Side-chain replacements in a minibinder against a Terrabacteria dioxygenase

Target dioxygenase: MTNQNVRGRRAGVLVQQPPPPAPGELPQTPREIEGPYFRLGAPMRSNLLEPGDKPELILSGRVLNEKGKPIPGAIVQIWTSDHAGNYDMVGYKYHGYQYTDAEGRYQFVTIIPGAYEPRKAKHIHVKVQGVSSPITTQLYIEGEPGNEEDDFYNPDLLVHCTVDENGVKHGTFDFVIKQVTEQENVTPESLAARVR

Starting binder, 84 residues: GRRTLEELLDEARERLKAAVSDVISDDEVDRVIDSIEDVMEENDGDLSPYLVMEAVRRVNADVYEKFQDPENNAALFKALAVLG

Backbone model:
């Protein structure tokens, strides 16, 4: 027992997980801590490459409800470090959002982000909003070093990847979230209001 | 397993003390980290540069002004990298 732990905080209190799935339903995507680098105001874009970059990861998938049905018009937002493991704190390099299409699909073209101390895993921060409250999580990249050494690694958040002839990783990950009923509000303003 | 938020904040505290020892006192670092913890609890575990700077502002104006300096700001966020 250490006297250094005077404030006492319960692990997991700050990141509540979704309820277990009902029988026959898909489990919702696990939640994860946002970290300190998220900033409002990222551009709407699916191509996140900077001048001089070549594609390294094409991340795609769908946003589904618990019954496996696509959720069109959901917001998928990612942010990552650069190759050196540094986040852009001035602009929005490697940060963007998009709306899912009619089949609930999203796609980002980006780099494979660098790991950084103490985040051993190369990881992708994500927000997905298809209900009144967005979910926040992190994704991990199959075949990259460091996943098993990272304190936050969760194998249920692993992006399954194939590598094409040009060395580009094609990763797929489907998000499963609770869908509100038709005509309920799903907007970027809902996300902004939570962080402001 | 997985470290608790409290363990991560304690590591951030030590990293920040080392990084800004010539800028603010250890007591002021402790108050910054405690304020960050409070802001995270108020926001369901979320943290952003805006929320970090709100936490710093709550400590006092002098500390807030010092962390608006780019070098000190970078040191702060480097210390907080342990939080995900």
């Amino acid at each position: 027992m250490t006297n250094q732990n005077v404030r006492g905080r319960r692990a997991g209190v700050l990141v509540q997980q979704p309820p277990p799935p009902a029988p026959g339903e898909l489990p919702q995507t696990p939640r994860e801590i946002e970290g300190p680098y998220f900033r409002l105001g990222a551009p709407m874009r699916s191509n996140l490459l900077e001048p001089g970059d070549k594609p390294e990861l094409i991340l795609s998938g769908r946003v589904l409800n618990e019954k496996g049905k696509p959720i069109p018009g959901a917001i998928v937002q990612i942010w990552t470090s650069d190759h050196a493991g540094n986040y852009d704190m001035v602009g929005y390099k490697y940060h963007g959002y998009q709306y899912t299409d009619a089949e609930g699909r999203y796609q980002f073209v980006t780099i494979i982000p660098g790991a950084y101390e103490p985040r051993k895993a190369k990881h992708i921060h994500v927000k997905v909003q298809g209900v009144s409250s967005p979910i926040t999580t992190q994704l991990y990249i199959e075949g990259e070093p460091g996943n098993e050494e990272d304190d936050f690694y969760n194998p249920d958040l692993l992006v399954h990847c194939t590598v094409d002839e040009n060395g580009v990783k094609h990763g797929t990950f489907d998000f499963v979230i609770k869908q509100v009923t038709e005509q309920e509000n799903v907007t970027p303003e809902s996300l902004a209001a939570r962080v402001r | 397993g997985r470290r608790t938020l409290e363990e991560l904040l304690d590591e951030a505290r030590e990293r920040l003390k080392a990084a800004v020892s010539d800028v603010i006192s250890d007591d002021e670092v402790d108050r910054v980290i405690d304020s960050i913890e409070d802001v995270m609890e108020e926001n369901d575990g979320d943290l952003s540069p805006y929320l970090v700077m709100e936490a710093v502002r709550r400590v006092n104006a002098d500390v807030y002004e010092k962390f608006q300096d780019p070098e000190n700001n970078a040191a702060l966020f480097k210390a907080l990298a342990v939080l995900g």

The site consisted mostly of target loops. The starting binder lay across Ile33 to Arg39 and Met89, set acidic side chains against Arg7 and Arg9, and reached Tyr116, Pro118, Arg119 and the strand residue His125 with its C-terminal tail. All structures and binding outcomes here were computed, not measured. Each design was made from, and compared with, the best one so far, called the parent.

1. M40L replaced a helix 2 methionine that rested against target Ile33. The binder was predicted to hold the target about as tightly as the parent did. Leucine kept the contact, suggesting that either hydrophobic side chain could cover Ile33. Met40 was retained.

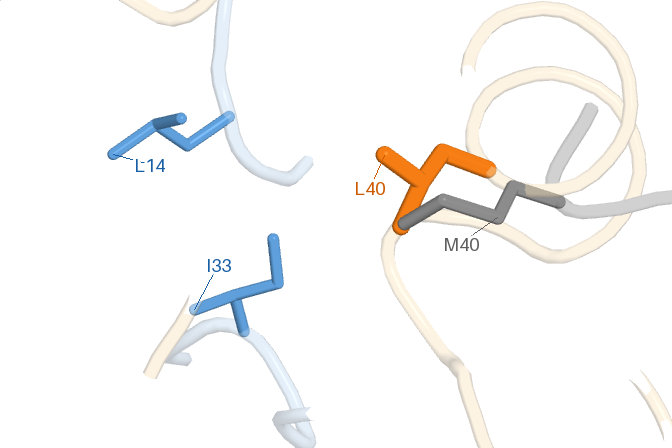
M40L, with the old side chain in gray, the new one in orange, and target Leu14 and Ile33 in blue. In every panel, a dashed line is a polar contact in that particular model; the text goes by what most predictions agree on, which may be fewer bonds.

2. E6Q and Y50E were made together. Glu6 in helix 1 had touched target Arg9, while Tyr50 in helix 3 had no steady partner on the target. Predicted affinity turned out higher, and this design became the parent. Neither new residue made a lasting target contact, so the contacts did not explain the gain, and neither replacement could be credited alone.

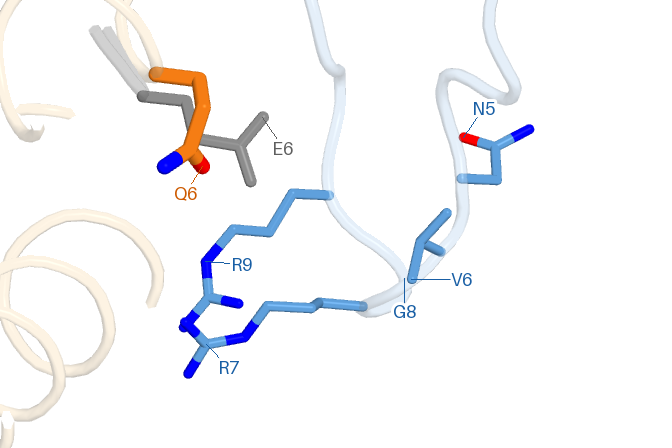
E6Q beside target Asn5 to Arg9.

3. D46Y replaced a loop aspartate lying against the similarly charged target Glu34. The variant showed essentially unchanged binding in the prediction and was set aside. Tyrosine still touched Glu34 and binder Arg15 reached target Pro118, but binder Leu47 lost its backbone hydrogen bond to Glu34. That loss may have offset any relief of charge repulsion.

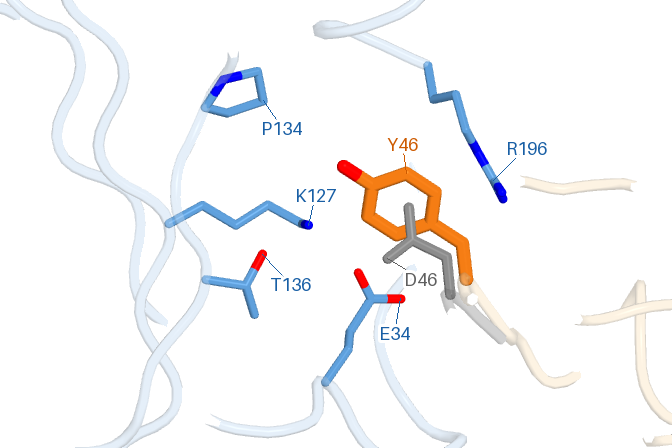
D46Y with target Glu34, Lys127, Pro134 and Thr136.

4. A19G removed a helix 1 methyl group that had no consistent contact with the target. The modelled binder held on about as tightly as the parent, which was kept. Glycine made no contact either, as expected away from the interface.

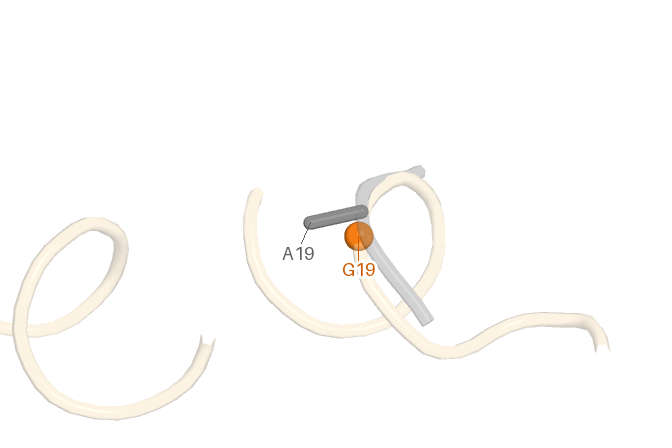
A19G, with no target residue near enough to draw.

5. T4Y enlarged a residue in the N-terminal loop that touched target Gly12. Computed affinity was about the same, and Thr4 stayed. Tyrosine also lay against Gly12. Binder Arg3 gained a backbone hydrogen bond with target Leu14 while binder Arg2 lost its salt bridge to target Glu32, possibly an even trade.

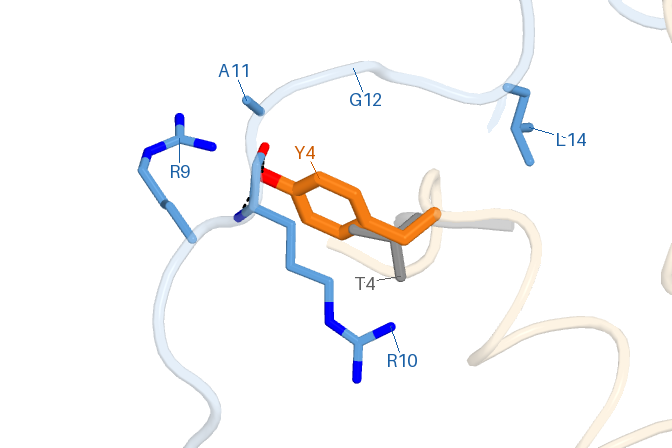
T4Y near target Arg9 to Gly12 and Leu14.

6. E41H replaced a helix 2 glutamate that only grazed target Gly8 and Arg9. The variant showed no clear change in predicted binding and was not kept. Histidine leaned on target Arg10 and hydrogen-bonded to it, but binder Thr4 left target Gly12, perhaps cancelling the benefit.

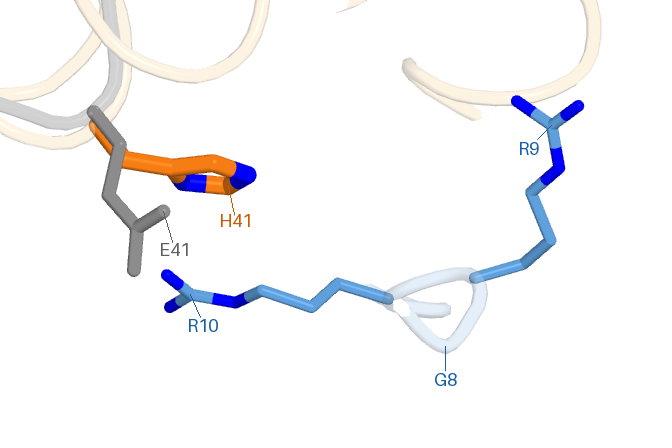
E41H with target Gly8, Arg9 and Arg10.

7. G84H added a side chain to the C-terminal residue, whose backbone hydrogen-bonded to target Arg119 and His125. The binder was predicted to hold on far more loosely than the parent, so Gly84 stayed. The model could not place the variant reliably, leaving its contacts unknown. A bulky ring may not have fitted the space around the terminus.

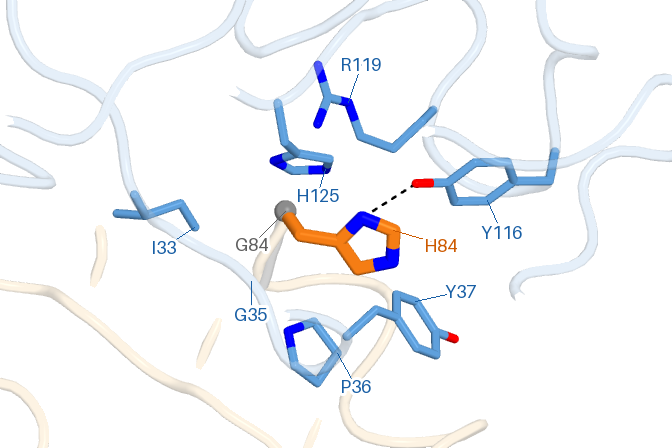
G84H among target Pro36, Tyr37, Tyr116, Arg119 and His125.

8. D38T replaced a helix 2 aspartate that formed a salt bridge with target Arg7. Predicted affinity came out about level, and the parent stood. Threonine found no steady target partner, which suggested that the bridge had contributed little.

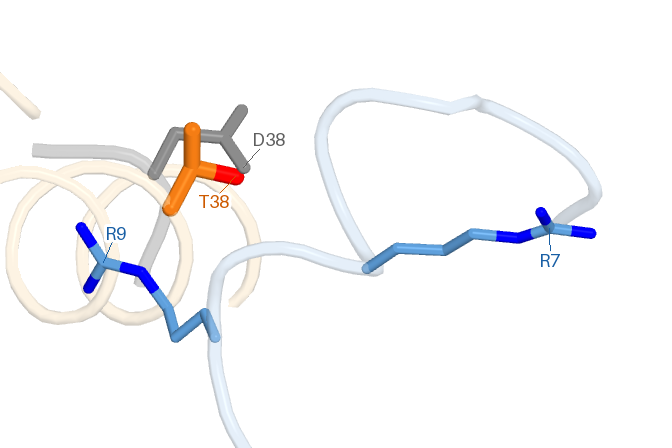
D38T near target Arg7 and Arg9.

9. G84D put an acid in place of the terminal glycine, whose backbone bonded to target Arg119 and His125. The variant showed computed binding similar to the parent's and was not carried forward. On the target, Asp84 touched Pro36, Tyr37 and Tyr116, hydrogen-bonded to Tyr116, His123 and His125, and formed a salt bridge with Arg119; its backbone bonded to Arg119 and Gln138. A short acid apparently suited this polar pocket, although the cost of burying its charge may have absorbed the gain.

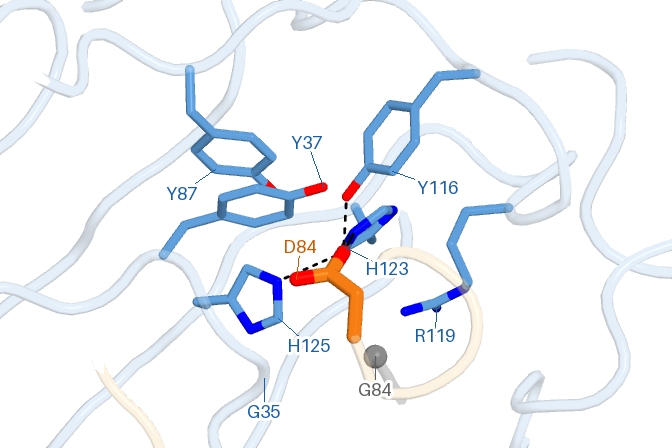
G84D among target Tyr37, Tyr116, Arg119, His123 and His125.

10. F77L replaced a helix 5 phenylalanine that lay against target Pro36, Tyr37 and Met89 and made a backbone hydrogen bond to Tyr37. The predicted hold was about as tight as the parent's, and Phe77 stayed. Leucine kept only the packing against Tyr37 and Met89. Binder Arg2 also reached target Phe152, and binder Pro49 left Met89. An aromatic ring seemed dispensable here.

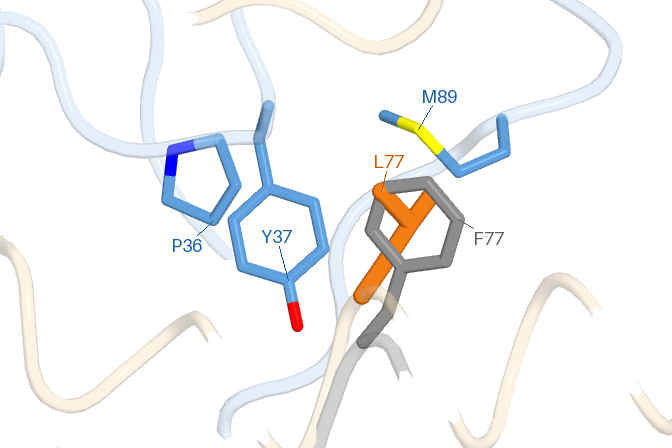
F77L with target Pro36, Tyr37 and Met89.

11. F77M and L83F changed that same phenylalanine and a tail leucine that brushed target Ile33, Gly35 and Phe152. Modelled affinity turned out much the same, and neither was kept. Met77 retained target Pro36 and Tyr37 but not Met89, while Phe83 made only glancing contacts. Binder Gly84 gained backbone hydrogen bonds to target Tyr116 and His123, perhaps balanced by binder Thr4 and Asp38 parting from target Gly12 and Arg7, respectively.

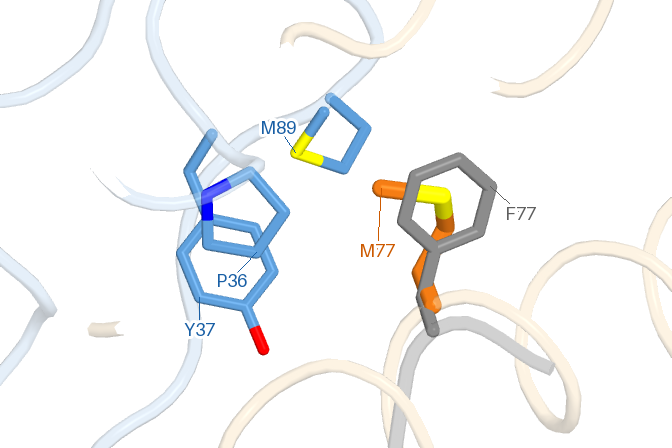
F77M with target Pro36, Tyr37 and Met89.

12. L5M replaced a helix 1 leucine that sat against target Leu14. The variant showed roughly unchanged predicted binding, so Leu5 stayed. Methionine made the same contact, probably offering equivalent hydrophobic surface.

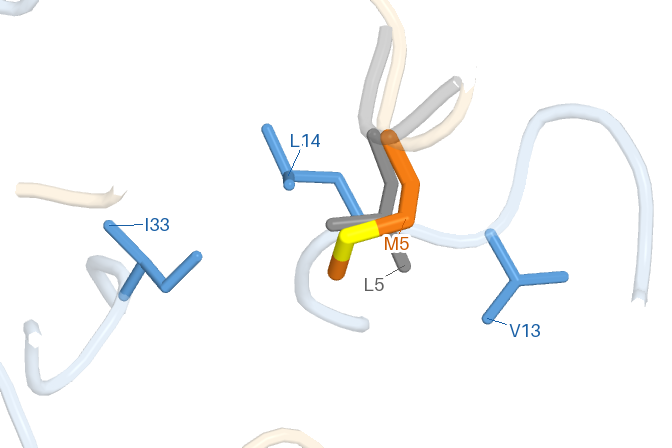
L5M near target Val13, Leu14 and Ile33.

13. V82P replaced a tail valine that rested on target Pro118. The binder was predicted to hold the target more tightly, and this design became the parent. Proline kept the contact, and new ones formed from binder Arg3 to target Asp151, binder Glu11 to Pro118, and the binder's Gly84 backbone to target Tyr116. Proline restricts backbone rotation and may have steadied the tail in its bound shape.

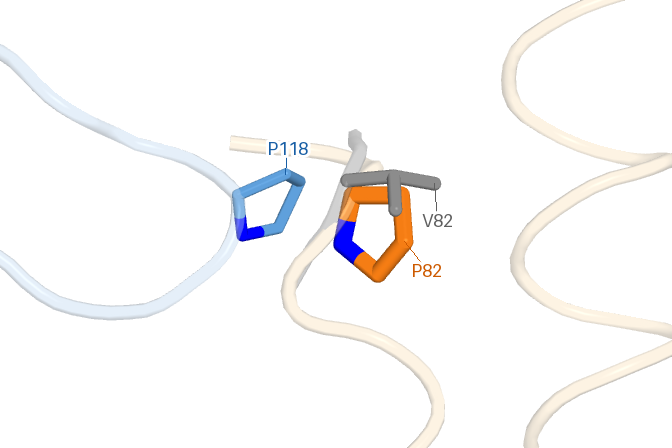
V82P beside target Pro118.

14. P49A replaced a helix 3 proline that touched target Tyr37, Arg39 and Met89. Computed affinity turned out higher, making this design the parent. Ala49 exchanged that packing for a backbone-to-backbone hydrogen bond with target Pro36. Alanine has the amide hydrogen that proline lacks, a plausible source of the gain. Other contacts shifted too: binder Arg2 left target Glu32 for Arg10, Asp151 and Tyr153, and binder Leu8 and Asp46 stopped packing against target Leu14 and Glu34, respectively.

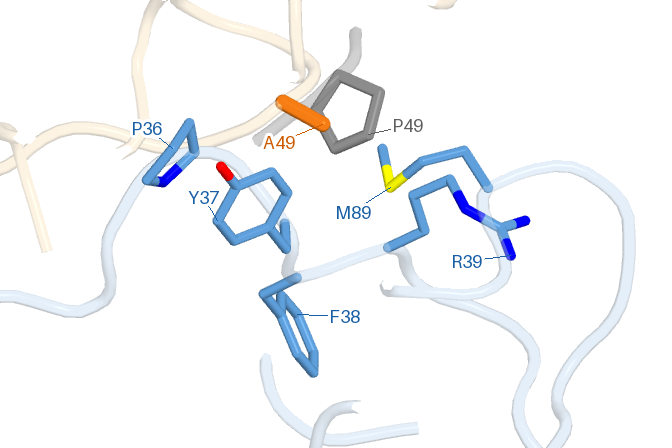
P49A with target Pro36 to Arg39 and Met89.

15. D46Y and F77M were combined. Asp46 had touched target Val15 and bonded to the Glu34 backbone, while Phe77 had contacted target Pro36, Tyr37 and Met89. The variant showed about the same modelled binding and was set aside. Tyr46 lay against target Val15 and Thr136, and Met77 kept Tyr37 and Met89. Binder Ala49 and Gly84 gained contacts, but binder Asp44 and Leu47 lost backbone hydrogen bonds, so the changes may have cancelled.

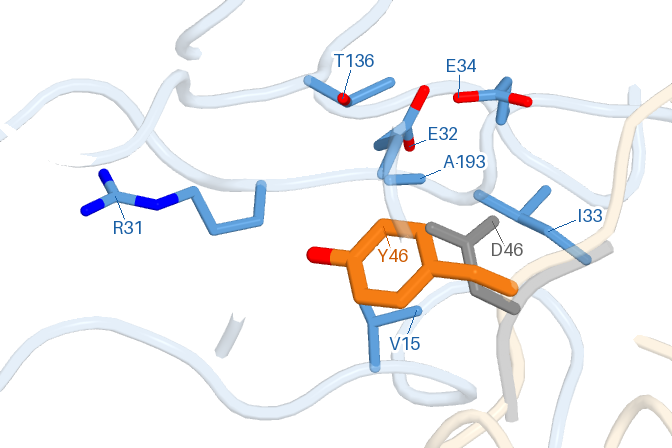
D46Y near target Val15, Glu34 and Thr136.

16. R2L replaced a loop arginine that touched target Asp151 and hydrogen-bonded with target Arg10 and Tyr153. The binder was expected to hold on about as tightly as the parent, and Arg2 stayed. Leucine touched only Arg10, and binder Arg3 and Thr4 lost contacts. New ones from binder Ser48 and Ala49 to the target's Phe38 and Arg39 region may have compensated.

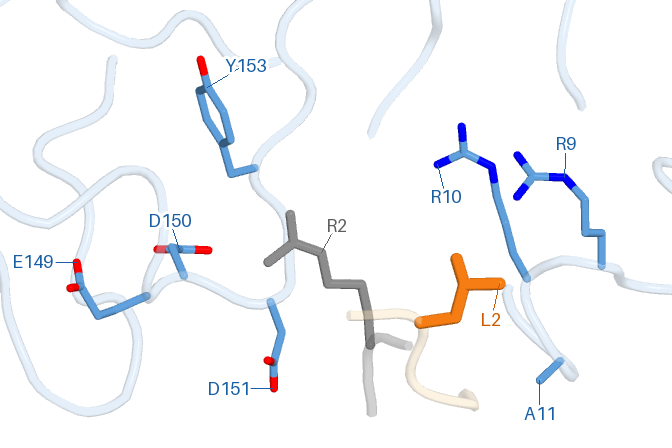
R2L with target Arg10, Asp151 and Tyr153.

The best design carried E6Q, P49A, Y50E and V82P. It had a confidently modelled interface and was predicted to bind far better than the starting binder.

Final binder: GRRTLQELLDEARERLKAAVSDVISDDEVDRVIDSIEDVMEENDGDLSAELVMEAVRRVNADVYEKFQDPENNAALFKALAPLG

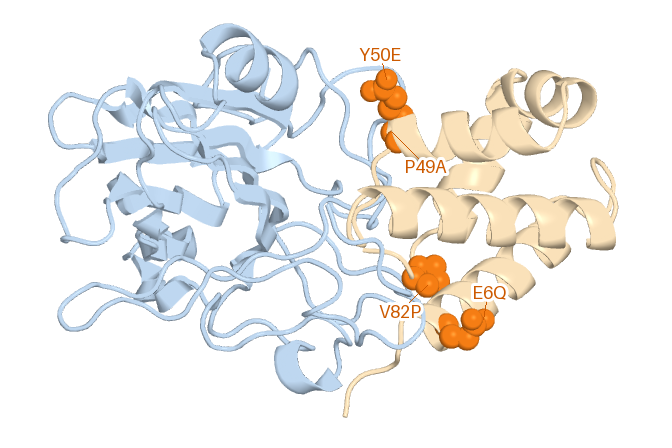
The final complex, with the target in pale blue, the binder in pale orange and the changed side chains as orange spheres.

Overall, the predictions favored backbone pairing with the target's loops. Binder residues 47 to 49 bonded to target Gly35 and Pro36, with alanine preferred over proline at 49, and binder Leu47, Val52, Phe77 and Leu80 supplied hydrophobic cover for Pro36. Binder Arg3, Leu5 and Gln6 paired with the target backbone between Arg7 and Ala11. Gln6 and Glu50 were favored as a pair, and positions 5, 40 and 77 accepted the other hydrophobic side chains tried.

In the binder's tail, the predictions favored proline at 82, against target Pro118, and glycine or aspartate at 84, beside target Arg119 and His125. Extra side-chain contacts alone did not guarantee a gain. The replacement to avoid was histidine at 84 and, by inference, other bulky residues there.